# Leucines, Acids and a Tryptophan: Fitting a Nanobody to a DUF2442 Domain

How do you bind a patch that is greasy and acidic at once? The target here, a DUF2442 domain-containing protein from Gammaproteobacteria, offers large hydrophobic side chains beside several carboxylates. Hydrophobic binder residues can cover the first but leave the second unanswered, while polar ones risk the reverse. The binder is a nanobody, numbered straight along its chain rather than by an antibody scheme.

Target sequence: MPTPIKWRVNAVEVVGHLSLLVTFNDGTQGRVTIAPQWLTGVFADLQQPDMFKAVFVEHGAVTWENGLDLDPKSMYDAIAAHGHYNIV

Starting nanobody: QVQLVESGGGLVQAGGSLRLSCAASGRTSSIKTRAWFRQAPGKEREFVAAVLLGALLRYADSVKGRFTISRDNAKNTVFLQMNSLKPEDTAVYYCAASDDPDISVEAEDWDYWGQGTQVTVSS

Predicted starting complex, target first:
């Protein structure tokens, strides 16, 4: 009987500028914020609100159509420990 | 001056799995991005996967859902878990690193390279 992997994402919601609310399989939930200094080059489009809002979950990870993902294990560990995750 | 050493390549049947490792040594404190590229015979080196600061990931469309890039807690070793392997995944796999926070799919934009490890997927 497979047990769902607790650190995989099952829901994501945009809650502000470069800010997400992420929910994991075990019900852990927390805010994730991305520092704008990292949104250059291939990541620059994420600073556009319409692009950022087009976020979804694929294969247990927060994903955008351009193939960019957030590492779910890193988010889970930070949120479980601190209640939030700032990608800086 | 950064040295990268790949390991974990080999021969595997289609549908099988392999896990590649890339150990980094030297002056690694400035490294922002780590990547895997691959080169099949007669083809250009192509992007497979990359990670920025252990948090922001990018995958080639052809491997998404089958391959997973990860980094250990010490951040000296990057892995590529390859599942559901196909004969078209046969290639020499190279790890790469850069101090640039941009994840480019162009091989010429990466500063440091390993020597490569062969992956062969038989049908």
């Amino acid at each position: 009987m497979p047990t769902p992997i607790k650190w995989r994402v099952n829901a994501v919601e945009v809650v502000g500028h470069l800010s997400l609310l992420v929910t994991f399989n075990d019900g852990t939930q927390g805010r994730v914020t991305i520092a704008p200094q990292w949104l250059t080059g291939v990541f620059a489009d994420l600073q556009q609100p319409d692009m950022f809002k087009a976020v979804f979950v694929e294969h247990g990870a927060v994903t955008w159509e351009n193939g960019l993902d957030l590492d779910p294990k890193s988010m889970y560990d930070a949120i479980a420990a601190h209640g939030h995750y700032n990608i800086v | 001056q950064v040295q990268l050493v790949e390991s974990g390549g080999g021969l595997v049947q289609a549908g099988g799995s392999l896990r590649l490792s890339c150990a980094a040594s030297g002056r690694t404190s400035s490294i922002k991005t780590r990547a895997w590229f691959r080169q099949a015979p007669g083809k250009e080196r192509e992007f497979v996967a990359a990670v920025l600061l252990g948090a922001l990931l990018r995958y080639a469309d052809s491997v998404k859902g089958r391959f997973t890039i990860s980094r250990d807690n010490a951040k000296n070793t990057v892995f590529l878990q390859m599942n559901s392997l196909k004969p078209e995944d046969t290639a020499v796999y190279y790890c790469a690193a850069s101090d640039d926070p941009d994840i480019s799919v162009e091989a010429e934009d990466w500063d440091y390279w390993g020597q490569g490890t062969q992956v062969t997927v038989s049908s």

Nothing here has been measured: the structures are modelled, and a computer's judgment of the interface stands in for binding.

In the starting model, the binder's CDR2 does most of the work. L52, L53 and L56 cover target W38 and F43, while A55 and L57 pair backbone to backbone with target D71 and D69. Binder K64, in the framework, forms salt bridges with target E58 and D69. CDR3 adds P101 on W38 and I103 on F43.

## The middle of CDR2, near S74 and D71

Problem: G54 in CDR2 has no side chain, and its backbone hydrogen-bonds to target S74. I103 in CDR3 sits on target F43. What does G54E + I103L do?

Solution: The pair is predicted to be helpful, and it becomes the parent. E54 keeps the backbone bond to S74 and L103 stays on F43, while binder R58 loses its contact with V42. The listed contacts don't explain the gain, and the two substitutions can't be separated.

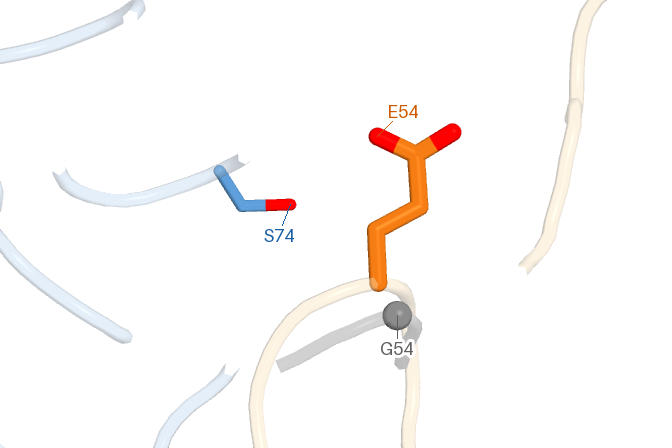
Close-up of G54E near target S74, with the old side chain gray, the new one orange and the target blue. Here and below, any dashes link polar atoms that lie close in one sampled model; the description keeps to bonds found in a majority of the models.

Problem: L53 lies on target W38, E54 holds S74 through its backbone, and D102 in CDR3 only grazes T40, G41 and V42. Can the parent take L53F + E54D + D102S?

Solution: This variant is predicted to be severely harmful, so the parent stays. The model no longer settles on a reliable placement, leaving no new contacts to interpret. Phenylalanine's bulk may be hard to fit at 53, but the trio hides which substitution matters.

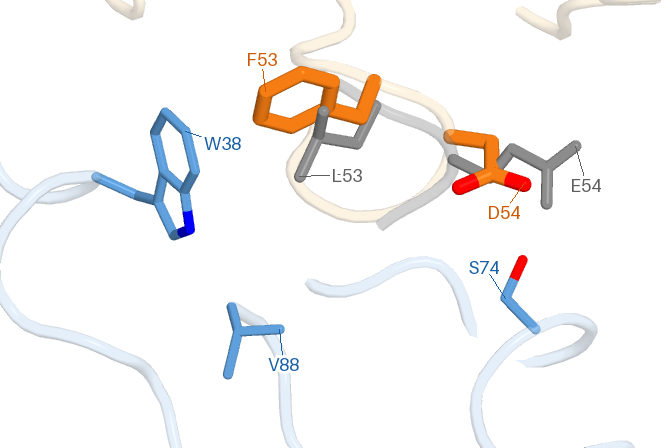
Close-up of L53F and E54D, with target W38, S74 and V88.

Problem: A55 pairs its backbone with target D71 and touches I87 with a very small side chain. Would a larger aliphatic one, A55V, suit the spot?

Solution: Yes, A55V is predicted to be helpful, and it joins the parent. V55 keeps the pairing with D71 and now also reaches L70, S74 and Y85. The likely reason is simple: more hydrophobic surface is buried against L70, Y85 and I87.

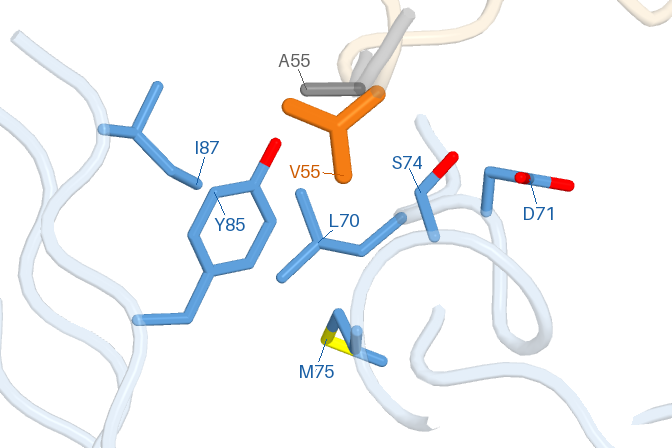
Close-up of A55V, with target L70, D71, S74, M75, Y85 and I87.

## The CDR2 leucines, from W38 to D69

Problem: L53 covers W38, L57 pairs with D69 and leans on D71, and R58 lies along target G67 and L68. What follows from L53A + L57F + R58K?

Solution: A severely harmful result is predicted, and the parent is kept. No dependable docked arrangement survives. L53A removes hydrophobic surface that had covered W38, which probably costs something, but the blame can't be divided among the three.

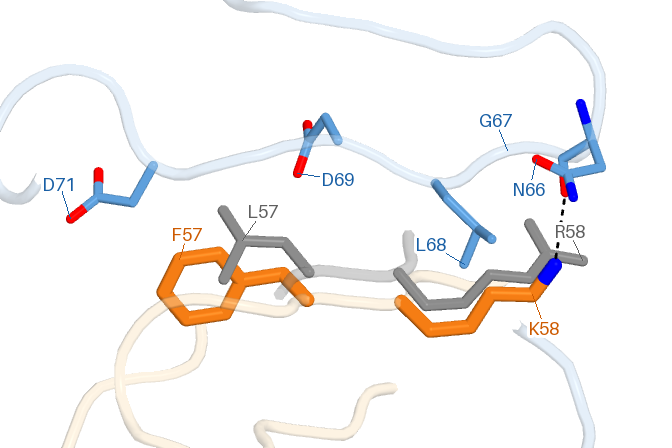
Close-up of L57F and R58K, with target N66, G67, L68, D69 and D71.

Problem: L52 touches both W38 and F43. Does the longer, more flexible methionine of L52M do the job as well?

Solution: L52M is predicted to be harmless, neither better nor worse, so the parent is unchanged. M52 keeps W38 but gives up F43. Contacts from L56 to F43 and Y59 to D69 also go, as does the hydrogen bond from D102 to the backbone of G41. Methionine is still hydrophobic, which may be why the swap is tolerated.

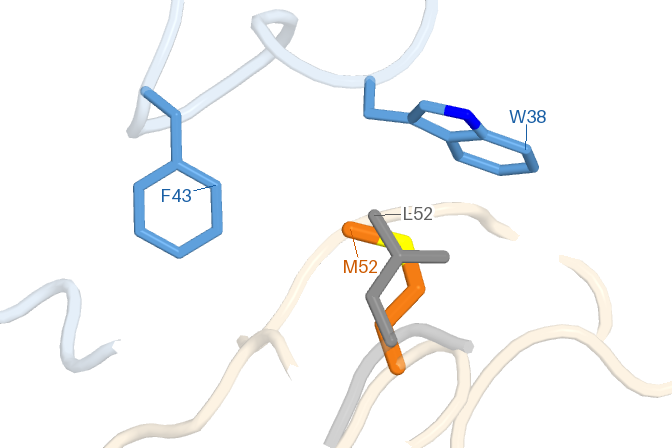
Close-up of L52M, with target W38 and F43.

Problem: L56 rests on F43, L57 pairs with D69 and touches D71, and L103 covers V42 and F43. How does the parent respond to L56A + L57G + L103M?

Solution: It responds badly: the variant is predicted to be severely harmful and is not adopted. The model finds no trustworthy pose. Two leucines shrink at once, so lost hydrophobic surface is a reasonable suspect, though no single substitution can be named.

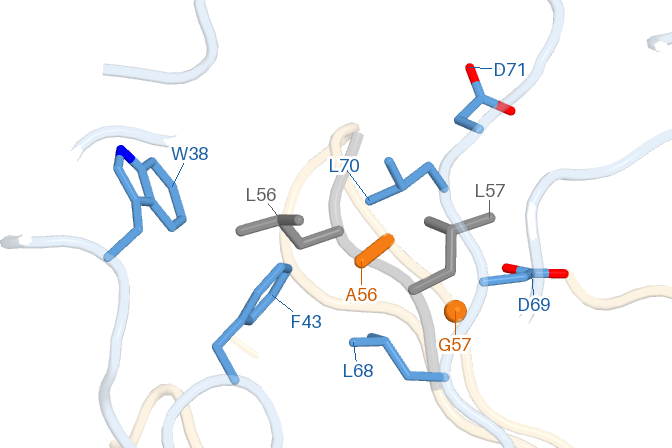
Close-up of L56A and L57G, with target W38, F43, L68, D69, L70 and D71.

## CDR1 support and the CDR2 core

Problem: R34 in CDR1 has no steady contact with the target. Can R34M matter from there?

Solution: It can. R34M is predicted to be helpful and enters the parent, although M34 doesn't touch the target either. Contacts from L52 and L56 to F43 and from Y59 to D69 even disappear, so the contacts don't account for the gain. Replacing a charge with a neutral, hydrophobic side chain may help the nanobody's own packing.

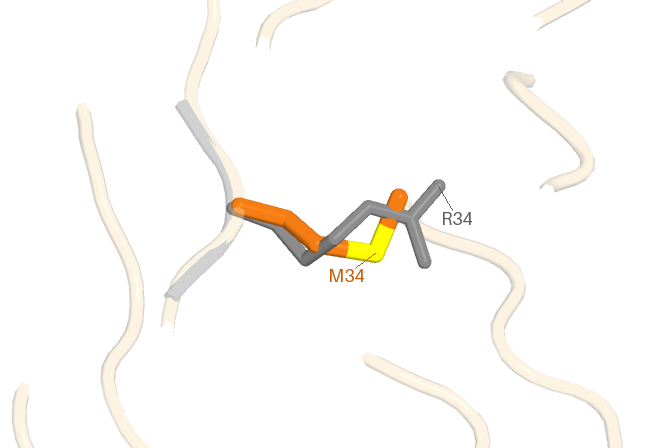
Close-up of R34M, with no target residue close enough to be drawn.

Problem: L56 now lies on W38 and L68. Isoleucine has the same number of atoms but branches closer to the backbone. Is L56I an even trade?

Solution: No, L56I is predicted to be harmful, and the parent keeps leucine. I56 holds W38 and L68 and even adds I87, while V55 loses its packing on D71. That small loss hardly explains the result; the difference in side-chain shape may matter.

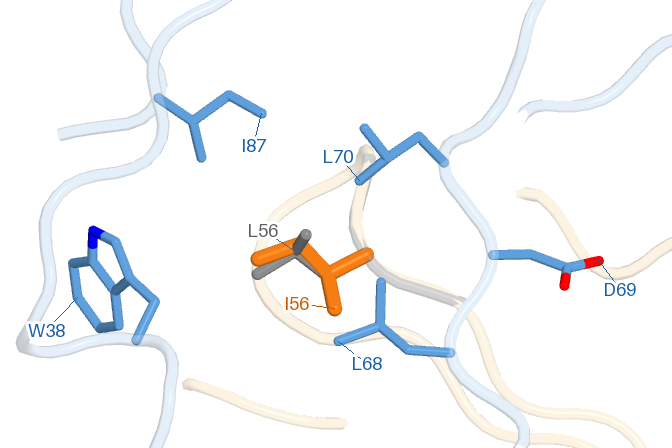
Close-up of L56I, with target W38, L68, D69, L70 and I87.

Problem: L57 pairs its backbone with D69 and packs on D69 and D71. With acids so close, would a small polar side chain, L57S, be at home?

Solution: L57S alone is predicted to be severely harmful, and the parent stands. The docked arrangement is no longer reliable. Serine is smaller and far less hydrophobic than leucine, so this position probably depends on aliphatic bulk despite its acidic neighbors.

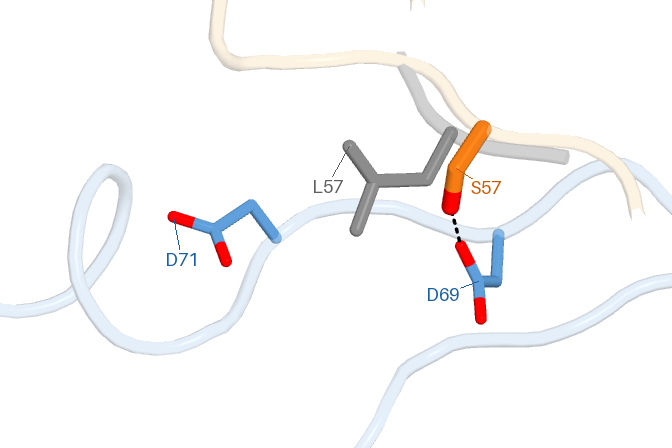
Close-up of L57S, with target D69 and D71.

## CDR2 and CDR3 together

Problem: Besides L57 at D69 and D71, P101 packs on W38 and bonds to T40 through its backbone, while D102 skims T40 and G41. What does L57Y + P101S + D102Y do?

Solution: The combination is predicted to be severely harmful, and the parent remains. No confident placement is left to compare. P101S swaps a hydrophobic side chain beside W38 for a small polar one, a plausible cost, but the effects can't be untangled.

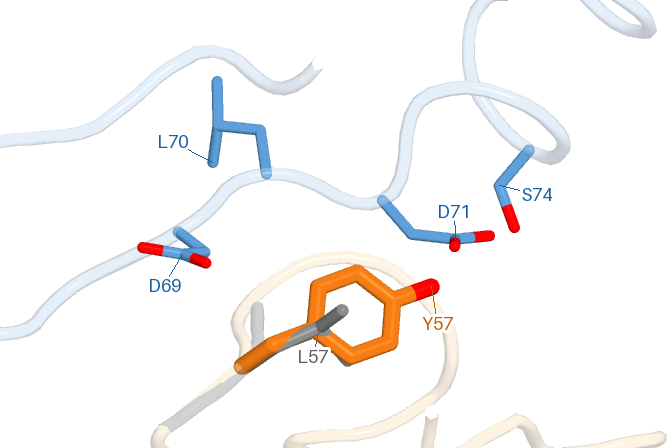
Close-up of L57Y laid onto the parent's pose, with target D69, L70, D71 and S74.

Problem: L53 sits on W38, L57 on D69 and D71, and Y59 just brushes D69. Does L53F + L57T + Y59F keep that arrangement?

Solution: It doesn't; a severely harmful effect is predicted, and the parent carries on. The model can't place the variant with confidence. Threonine is more polar than leucine, which may hurt at 57, but L53F and Y59F could contribute too.

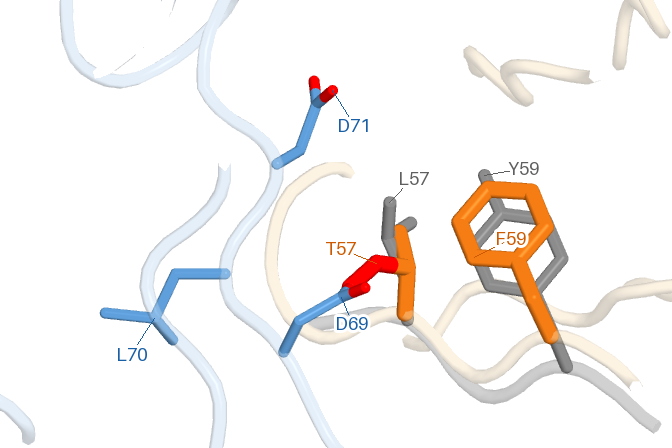
Close-up of L57T and Y59F, with target D69, L70 and D71.

Problem: L53 covers W38, V55 nestles among L70, D71, S74, Y85 and I87, and L103 packs on F43. How does L53P + V55I + L103M fare?

Solution: Again the prediction is severely harmful, and the parent holds. P53 loses its steady contact with W38. I55 keeps the D71 pairing and trades L70 for M75, M103 stays on F43, and E54 gains I87. The loss at W38 is the clearest change, which makes L53P a suspect rather than a proven cause.

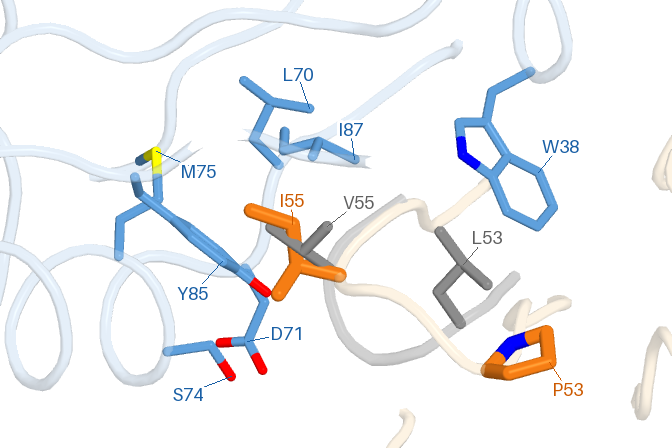
Close-up of L53P and V55I, with target W38, L70, D71, S74, M75, Y85 and I87.

## CDR1 over W38

Problem: K32 in CDR1 lies against W38, L57 holds D69 and D71, and D102 barely reaches T40 and G41. Is there anything to gain from K32Y + L57I + D102E?

Solution: There is: the trio is predicted to be helpful and becomes the parent. Y32 still packs on W38, I57 keeps every contact of L57, E102 remains marginal, and Y59 packs on D69. An aromatic ring may suit W38 better than lysine, but the gain belongs to the three together.

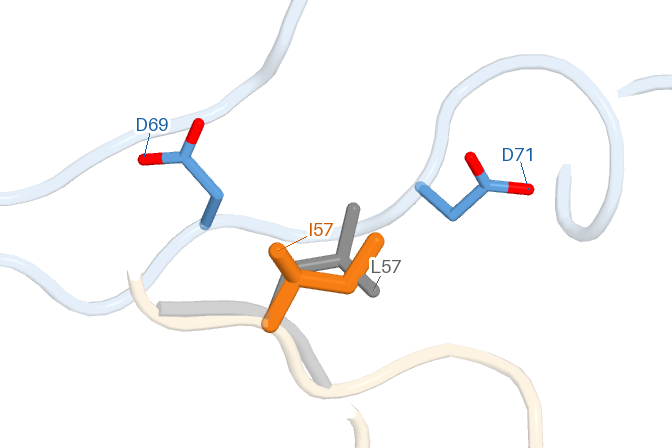
Close-up of L57I, with target D69 and D71.

Problem: What if Y32, now on W38, becomes a long, charged arginine through Y32R?

Solution: Y32R is predicted to be harmful, and the parent keeps tyrosine. R32 finds no steady contact with the target, and E54 loses its hydrogen bond to Y85. The lost packing on W38 is the likeliest reason.

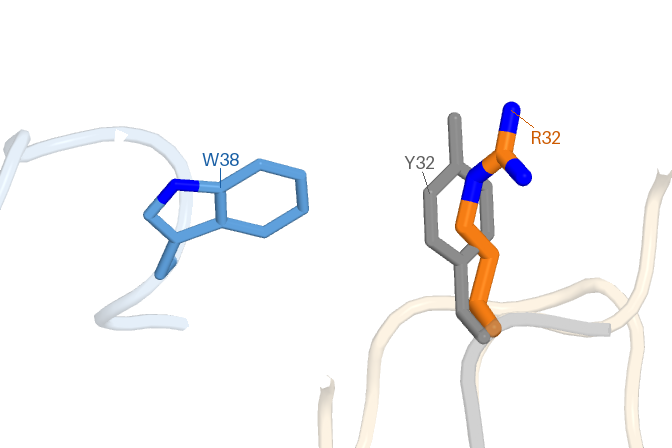
Close-up of Y32R, with target W38.

Problem: L53 packs on W38 and Y59 on D69. Can both be trimmed, as L53V + Y59A?

Solution: Trimming both is predicted to be severely harmful, so the parent is unchanged. V53 still touches W38, but A59 loses D69, and K64 drops its salt bridges with E58 and D69. Losing those charge pairs beside the acids probably hurts, whichever substitution causes it.

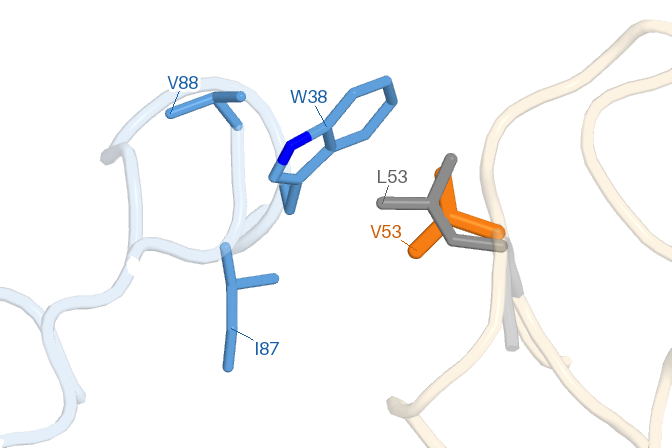
Close-up of L53V, with target W38, I87 and V88.

Problem: Y32 covers W38, E54 bonds to S74 through its backbone and also to Y85, and I57 holds D69 and D71. Does Y32G + E54D + I57L preserve enough?

Solution: Not quite: the variant is predicted to be harmful, and the parent stays in place. D54 and L57 reproduce the old contacts, but G32 leaves W38, and P101 loses its bond to T40. With no side chain at 32, lost packing is a likely contributor, though not an isolated one.

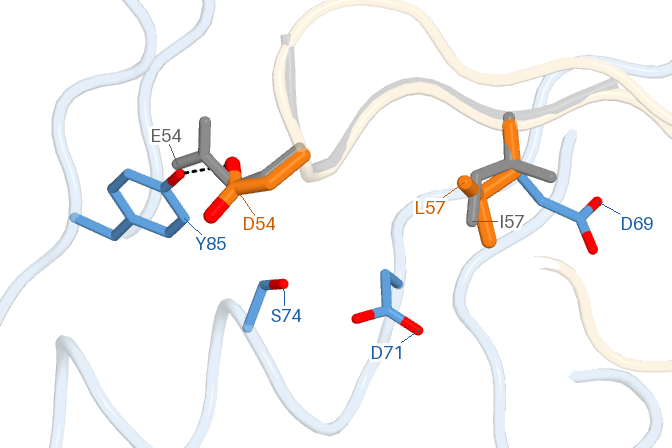
Close-up of E54D and I57L, with target D69, D71, S74 and Y85.

## The best design and what the target wants

The best design is the K32Y + L57I + D102E variant, which also carries G54E, I103L, A55V and R34M. It is predicted to be a large improvement on the start.

Final nanobody: QVQLVESGGGLVQAGGSLRLSCAASGRTSSIYTMAWFRQAPGKEREFVAAVLLEVLIRYADSVKGRFTISRDNAKNTVFLQMNSLKPEDTAVYYCAASDDPELSVEAEDWDYWGQGTQVTVSS

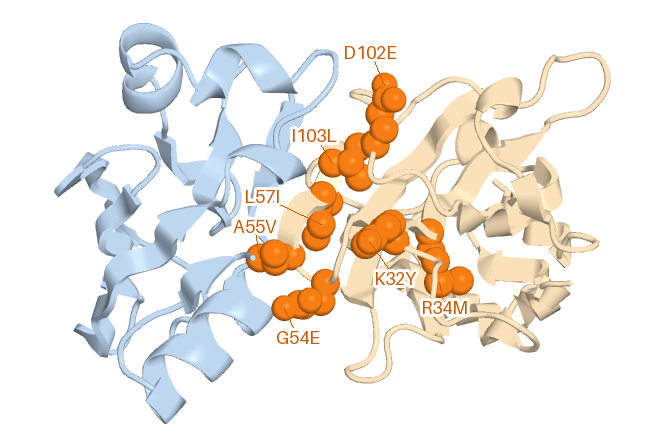
The whole final complex, with the target pale blue, the binder pale orange and the changed side chains as orange spheres.

The predictions favor a binder whose CDR2 is mostly aliphatic. Position 55 wants valine rather than alanine, reaching L70, Y85 and I87 while its backbone pairs with D71. Position 56 favors leucine over isoleucine. Position 57 wants leucine or isoleucine beside D69 and D71; serine alone is ruled against, while glycine, threonine and the aromatics failed only in company. Position 52 accepts leucine or methionine on W38.

At 53, keeping leucine on W38 is the cautious choice, since every variant that replaced it did badly, but always alongside other substitutions. At 32, tyrosine looks best: arginine alone is predicted to be worse, and glycine was worse in a group. Methionine at 34 helps without touching the target.

Around the edges, K64 answers the acids E58 and D69, and Y59 is best left alone, as is P101 against W38. Leucine at 103 suits F43, and glutamate is favored at 54 and 102, though none of these three was tested alone. Above all, avoid giving up hydrophobic cover on W38 or placing a small polar side chain at 57.